# Fitting a helical minibinder to a cyclic nucleotide-binding domain protein

The site on this Capnocytophaga cyclic nucleotide-binding domain-containing protein posed a problem of mixed chemistry. Leucine, isoleucine and phenylalanine side chains lay among charged and polar ones, so a binder had to cover greasy surface without leaving the neighboring polar groups short of partners. All structures and outcomes described here were computed, not measured.

Target sequence: MLLNYFSSLTPLTEKESALIDSLFVERTFRKRETLWQEGDPCKYFYFVEEGCLKLYKVDDKGGEHIFQFATENHWLTDMRSFQEKTPSLLTAEALEETSTRAITLENLNRLYEEIPALNLVFRKLSERNQQVLQDRILELLSGSAQDCYVSFSKHYPQLIHRLPQTQIAAFLGITPEFFSKMKAQLLRQ

Starting binder, 63 residues: MDVDDDSPEEILEAFEEMQEEFQDIYDNSDGTDDYFELEVKFMEILYEALKDNRDRFRRRFRR

Modelled complex:
Amino acid sequence: MLLNYFSSLTPLTEKESALIDSLFVERTFRKRETLWQEGDPCKYFYFVEEGCLKLYKVDDKGGEHIFQFATENHWLTDMRSFQEKTPSLLTAEALEETSTRAITLENLNRLYEEIPALNLVFRKLSERNQQVLQDRILELLSGSAQDCYVSFSKHYPQLIHRLPQTQIAAFLGITPEFFSKMKAQLLRQ
Amino acid sequence: MDVDDDSPEEILEAFEEMQEEFQDIYDNSDGTDDYFELEVKFMEILYEALKDNRDRFRRRFRR
């Protein structure tokens, strides 16, 4: 739940909790429904209450490249599109029936003004996301596929047995066949 | 920065340049900085790294 996410990170008064509830809207998505498509503006910053989303791009050869998953208590947006109100270069899609709480940039800024402690909450989220992103890039460029899978397992422990193998493989930047062989080898260790 | 068709070495060089920029902003931050422009740049590098990695594994398993 959204309020539990914030209250676990900073104390909230009843008035502040009511404001958060009033500024976040419910958005639900069926399996395979897009939140937005490449070429559309991303108008919201989404918090996942239940379900799973992916953020991805399809290259000119038809290959799918998954940038991020978001499951319970995770956030998802295209930050450039959200901040600048420009068309997104990415697509967001629900991998299963998903319920979210979503906020516009205008209402998020109002939230920062009314609850200043949330500025620190979101800055720490952004800092952690940057570190994870940089580690992932380095692992793709100079690590093994096994290193990438171990990192995936640490960041998304709830998704290891929940997602199709083809989606995990696309996230790792490897083929499903190679992923299957790699997992079999890892389990013998 | 042009990482579209770069070699793995060029992608790594672009990544290291962005890490230095991030570290400089982070070290000089008073906690109010907005990292979103750097996030966008790192996402572009991630995209090229994913494509390069997939191409290498596709070539290894071609008949």

The binder began with two helices against the target. Its first helix laid Phe15 across target Gln134, Ile137 and Leu138, while its second ran from target Met79 past Phe67 and Leu140 to Phe178. Each variant was built from and compared with the parent, the best design up to that point.

## N53H

N53H was predicted to strengthen binding. Binder Asn53, on the second helix, had rested against target Leu140 and hydrogen-bonded to the backbone of Leu172 and Gly173. Histidine kept the Leu140 contact and the Leu172 bond, and lay against Gly173 instead of bonding to it. A flat, polar ring may suit a loop that offers both exposed backbone and a surface to cover. Farther off, binder Tyr35 gained a hydrogen bond to target Glu127. This variant became the parent.

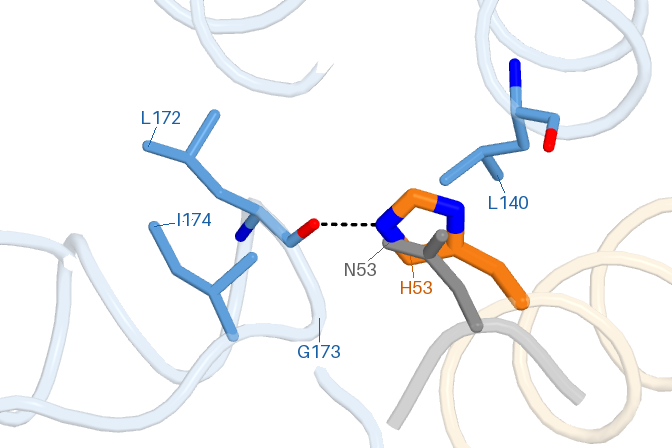
N53H beside target Leu140, Leu172 and Gly173, with the old side chain in gray, the new one in orange and target residues in blue. Dashes in these pictures mark polar contacts in a single prediction; the discussion ignores those that don't recur across predictions.

## F15Y + E37Y + E39D + R56L

The model made F15Y + E37Y + E39D + R56L far less likely to bind. Binder Tyr15 bonded to the backbone of target Gln134 but gave up Leu138, and binder Leu56 could not keep arginine's hydrogen bond to the target's Leu140 backbone. On the second helix, Asp39 still touched target Met79, and position 37 stayed clear of the target. The binder also moved on the site, and no single swap could be blamed.

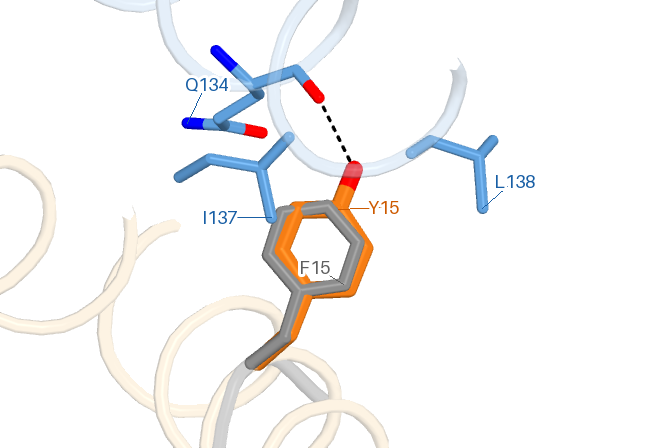
F15Y with target Gln134, Ile137 and Leu138.

## Y35W + E39S + F42Y + L46F

Y35W + E39S + F42Y + L46F was expected to hurt greatly. Binder Tyr42 hydrogen-bonded to target Gln134 but lost the phenylalanine's contacts with Leu133 and Ile137, possibly a poor trade of nonpolar burial for a polar bond. Binder Trp35 lacked the bond to target Glu127, and the short Ser39 only grazed target Met79 and Gln130. Binder Phe46 added target Leu140 to its neighbors, but the set still fell short.

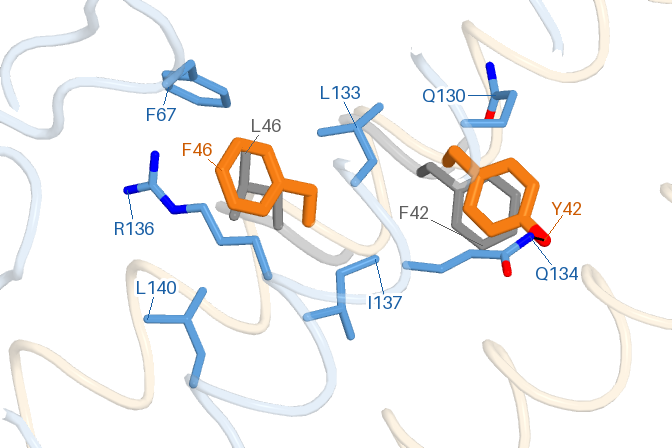
L46F and F42Y among target Phe67, Leu133, Gln134, Ile137 and Leu140.

## F15D + Y35K + F36L + E39L

With F15D + Y35K + F36L + E39L, the design was predicted to bind much worse. The model could not place this binder reliably, so its new contacts were unknown. The swaps removed aromatic rings that had covered target Ile137 and Leu138 (from position 15), Arg123 and Glu127 (from 35), and Met79 and Gln83 (from 36). They also replaced binder Glu39, and any of these losses could have mattered.

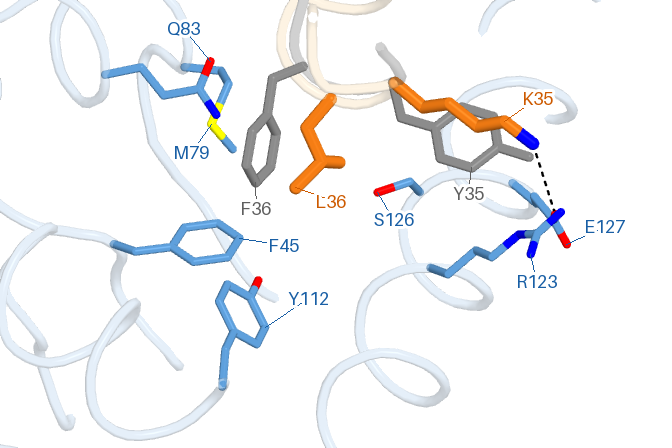
Y35K and F36L near target Met79, Gln83, Arg123 and Glu127.

## K51N

K51N was predicted to weaken binding. Binder Lys51 had only brushed target His65, whereas asparagine hydrogen-bonded to it. Elsewhere, binder Arg54 gained a salt bridge to target Asp59, but binder Arg58 came close to the similarly charged target Lys61. That repulsion may have contributed, though the contacts did not settle the cause.

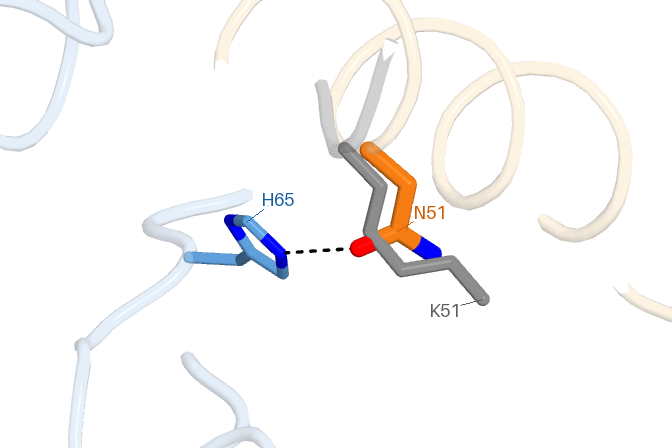
K51N next to target His65.

## E39V

E39V alone was predicted to destabilize the complex severely. Binder Glu39 had lain against target Met79, and with valine there the model found no dependable arrangement of the two proteins. Valine is short, branched and a poor helix former. Since aspartate, serine and leucine had also appeared here in much poorer variants, the position probably needed both glutamate's reach and its polar tip.

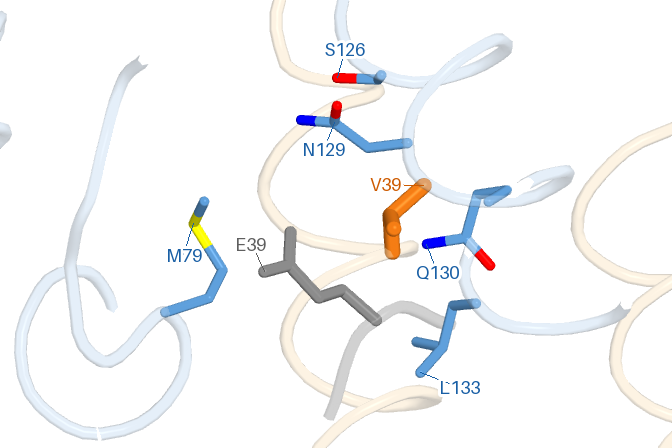
E39V, laid onto the earlier design's pose, near target Met79, Ser126 and Gln130.

## Y26Q + Y35F + L38T

Y26Q + Y35F + L38T was expected to help. Binder Gln26, on the first helix, added a hydrogen bond to target Glu127 where tyrosine had only made contact. Binder Phe35 lost its own bond to Glu127 but stayed against it and Arg123. Binder Thr38 bonded to target Gln130, which leucine had hardly reached.

The backbone at binder positions 35 and 39 also bonded to Gln130, and the Glu39 side chain engaged target Ser126. This network plausibly suited the polar stretch of the target helix, although no swap was tested alone. All three were carried forward.

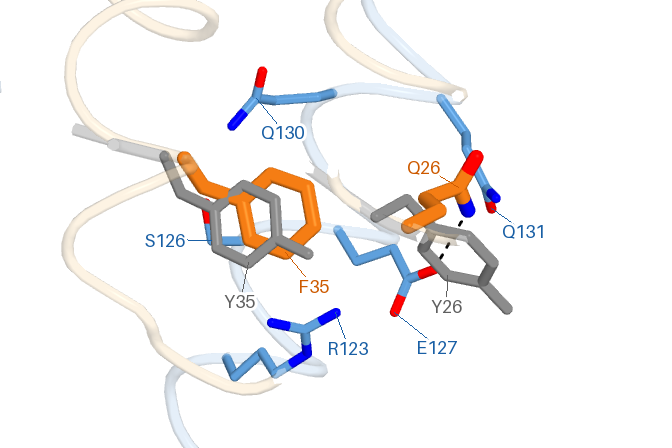
Y35F and Y26Q along target Arg123, Ser126, Glu127 and Gln130.

## F15E + A49V + L50I

F15E + A49V + L50I was less likely to bind, by the model. Binder Glu15 left the patch formed by target Gln134, Ile137 and Leu138 and bonded to Ser142. The binder settled differently, with its Met18 now touching Ile137 and Leu138. Binder Val49 kept alanine's contacts with target Leu140 and Leu141, and Ile50 added target Phe67. Putting a charge in place of the ring seemed the likeliest cost, but this was not isolated.

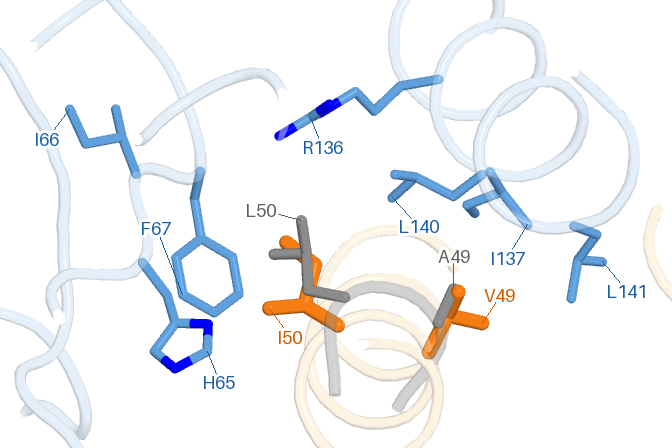
L50I and A49V facing target His65, Phe67, Leu140 and Leu141.

## F22L + F36I + R54M + D55E

F22L + F36I + R54M + D55E left predicted binding about the same. Binder Leu22 retained only target Gln130, and Ile36 kept target Met79 and Gln83 while releasing Arg80 and Glu84. Binder Met54 stayed against target His65 without arginine's bond to the Glu64 backbone, and Glu55 made no lasting contact. The lost contacts were perhaps dispensable, but the parent was kept.

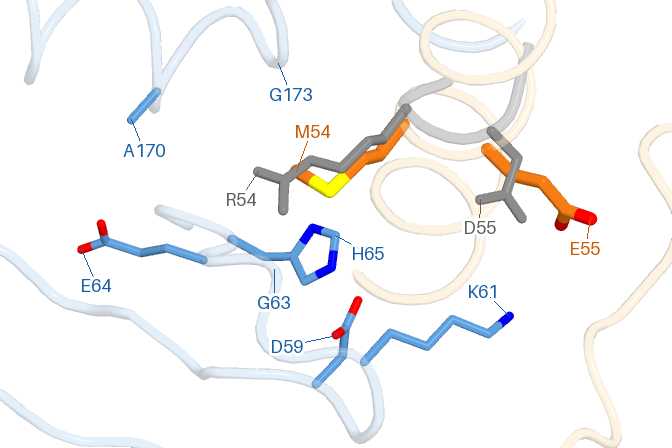
R54M and D55E near target Lys61, Glu64 and His65.

## V3D

V3D made no appreciable difference to predicted binding. Position 3 sat in the binder's N-terminal loop, where neither valine nor aspartate engaged the target. A few distant contacts changed, and the swap was not retained.

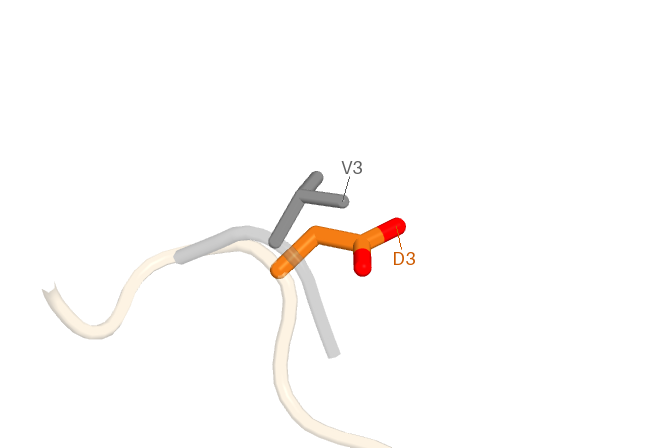
V3D, with no target residue close enough to be drawn.

## K51R

The model found K51R about as likely to bind as the parent. Binder Lys51 had rested against target His65 in this parent, while arginine only skimmed His65 and Asp60. Together with K51N, this suggested that a long, positive side chain served adequately here. Lysine stayed.

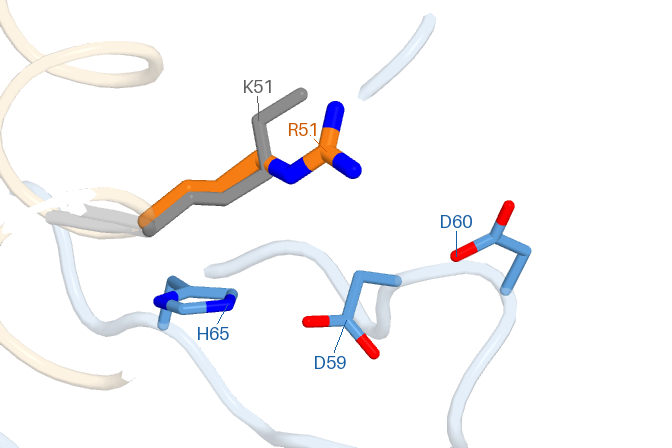
K51R beside target Asp60 and His65.

## A49F + H53W + F57L

A large loss of predicted binding followed A49F + H53W + F57L. Binder Trp53 kept target Gly173 but lost Leu140 and the backbone bond to Leu172. Binder Leu57 touched Gly173 in place of target Ile174, Thr175 and Phe178, and Phe49 reached only the leucines that alanine already met. Extra bulk at 49 and 53, with less at 57, probably spoiled the fit at this end of the helix.

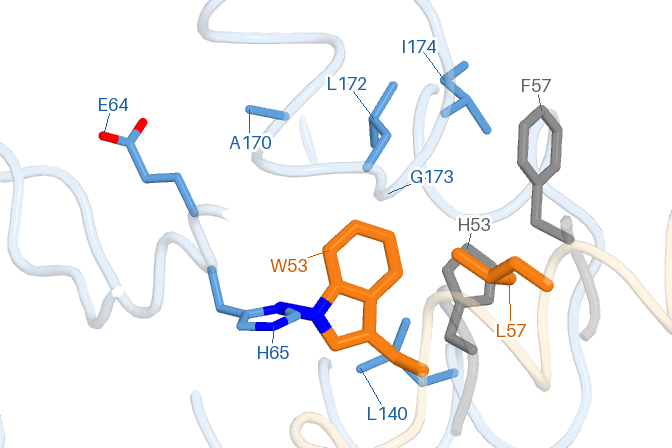
H53W and F57L near target Leu140, Leu172, Gly173 and Ile174.

## T32N + F35L + V40I + L50M

T32N + F35L + V40I + L50M was predicted to stabilize the complex. Binder Asn32 stayed against target Arg123 and added a hydrogen bond to the Asn119 backbone. Binder Leu35 kept phenylalanine's contacts and added target Ser126, while Ile40 extended from target Arg80 to Met79. Binder Met50 reached target Ile66 and Phe67 as well as His65 and Leu140, perhaps because its flexible chain could fit between the target's strand and helix. The swaps shared the credit, and all entered the parent.

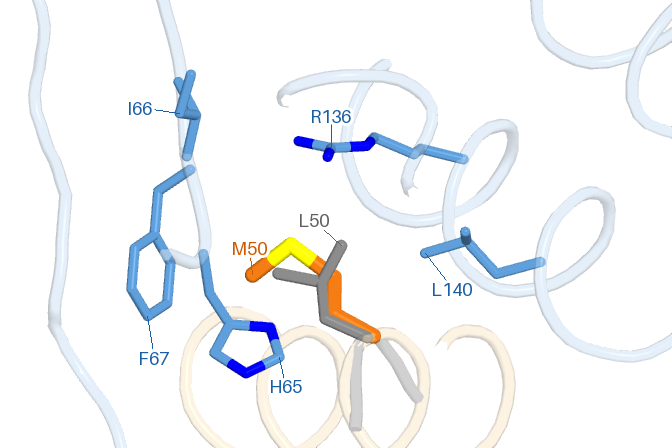
L50M among target His65, Ile66, Phe67 and Leu140.

## F15N + F22H + R56Y

F15N + F22H + R56Y was predicted to weaken binding sharply. Binder Asn15 and His22 hydrogen-bonded to target Gln134 and Gln130, respectively, but position 15 no longer covered target Ile137 and Leu138. Binder Tyr56 lost the bond to the target's Leu140 backbone, and binder Leu12 came away from target Leu141. The new polar bonds apparently could not repay these losses.

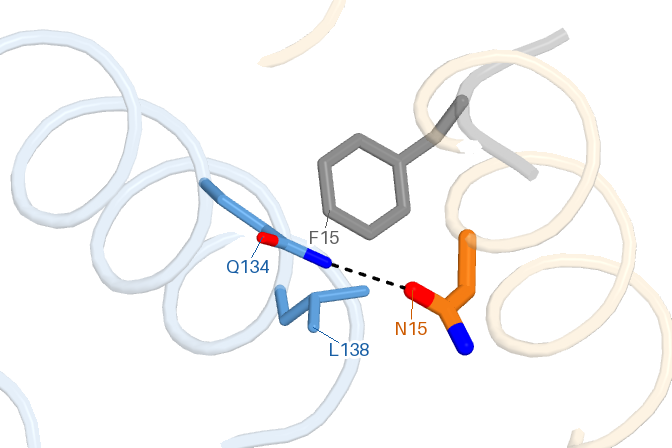
F15N with target Gln134 and Leu138, the old binder laid onto the new pose.

## V3D on the updated parent

Repeating V3D was expected neither to help nor to hurt. The binder's N-terminal loop again stayed away from the target with either side chain, and the parent stood.

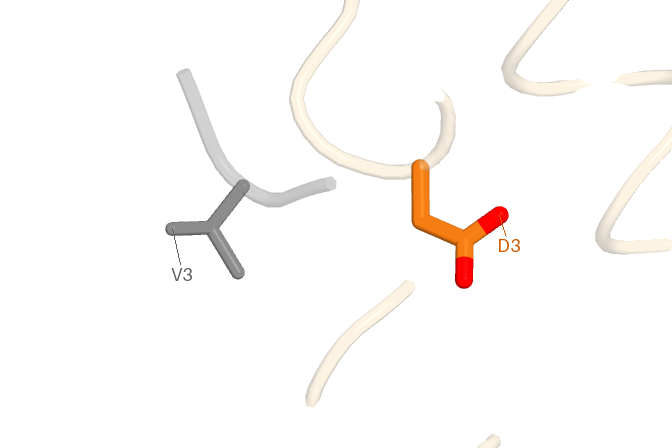
V3D, the old binder laid onto the new pose, with no target residue near enough to draw.

## What the target wants from a binder

The best design carried Y26Q + T32N + Y35L + L38T + V40I + L50M + N53H. It was predicted to bind far better than the start, and its interface was modelled with confidence.

Final binder: MDVDDDSPEEILEAFEEMQEEFQDIQDNSDGNDDLFETEIKFMEILYEAMKDHRDRFRRRFRR

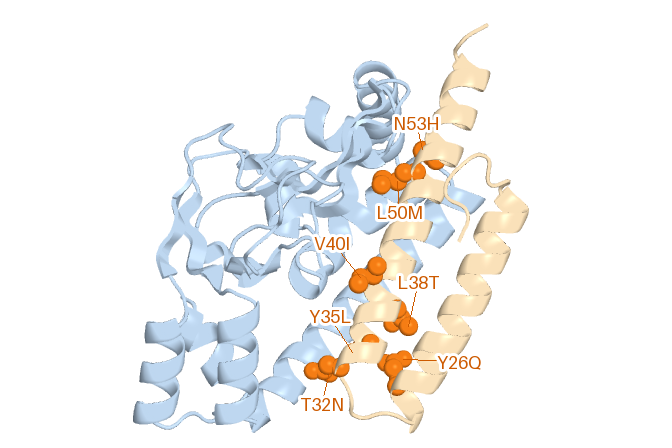
The final complex, with the target in pale blue, the binder in pale orange and the side chains that differ from the start as orange spheres.

The predictions favored nonpolar cover for the target's greasy surfaces. Binder Phe15, Phe42 and Leu46 surrounded target Ile137, binder Met50 spanned target Phe67 and Leu140, and binder Phe57 met target Ile174 and Phe178. Aliphatic side chains suited binder positions 35 and 40.

Along target Asn119 to Gln130, the model favored polar partners such as binder Gln26, Asn32, Thr38 and especially Glu39. Near target Leu140 and Leu172, it favored backbone hydrogen bonds from binder Arg56 and His53. Single swaps supported His53, Glu39 and a positive residue at 51, while the other preferences were inferred from grouped swaps.

The predictions argued against replacing binder Glu39, adding polarity at 15 or 42, removing Arg56, or combining bulky rings at 49 and 53 with a smaller residue at 57. Variants that gained a hydrogen bond while giving up nonpolar cover repeatedly fared worse in the model.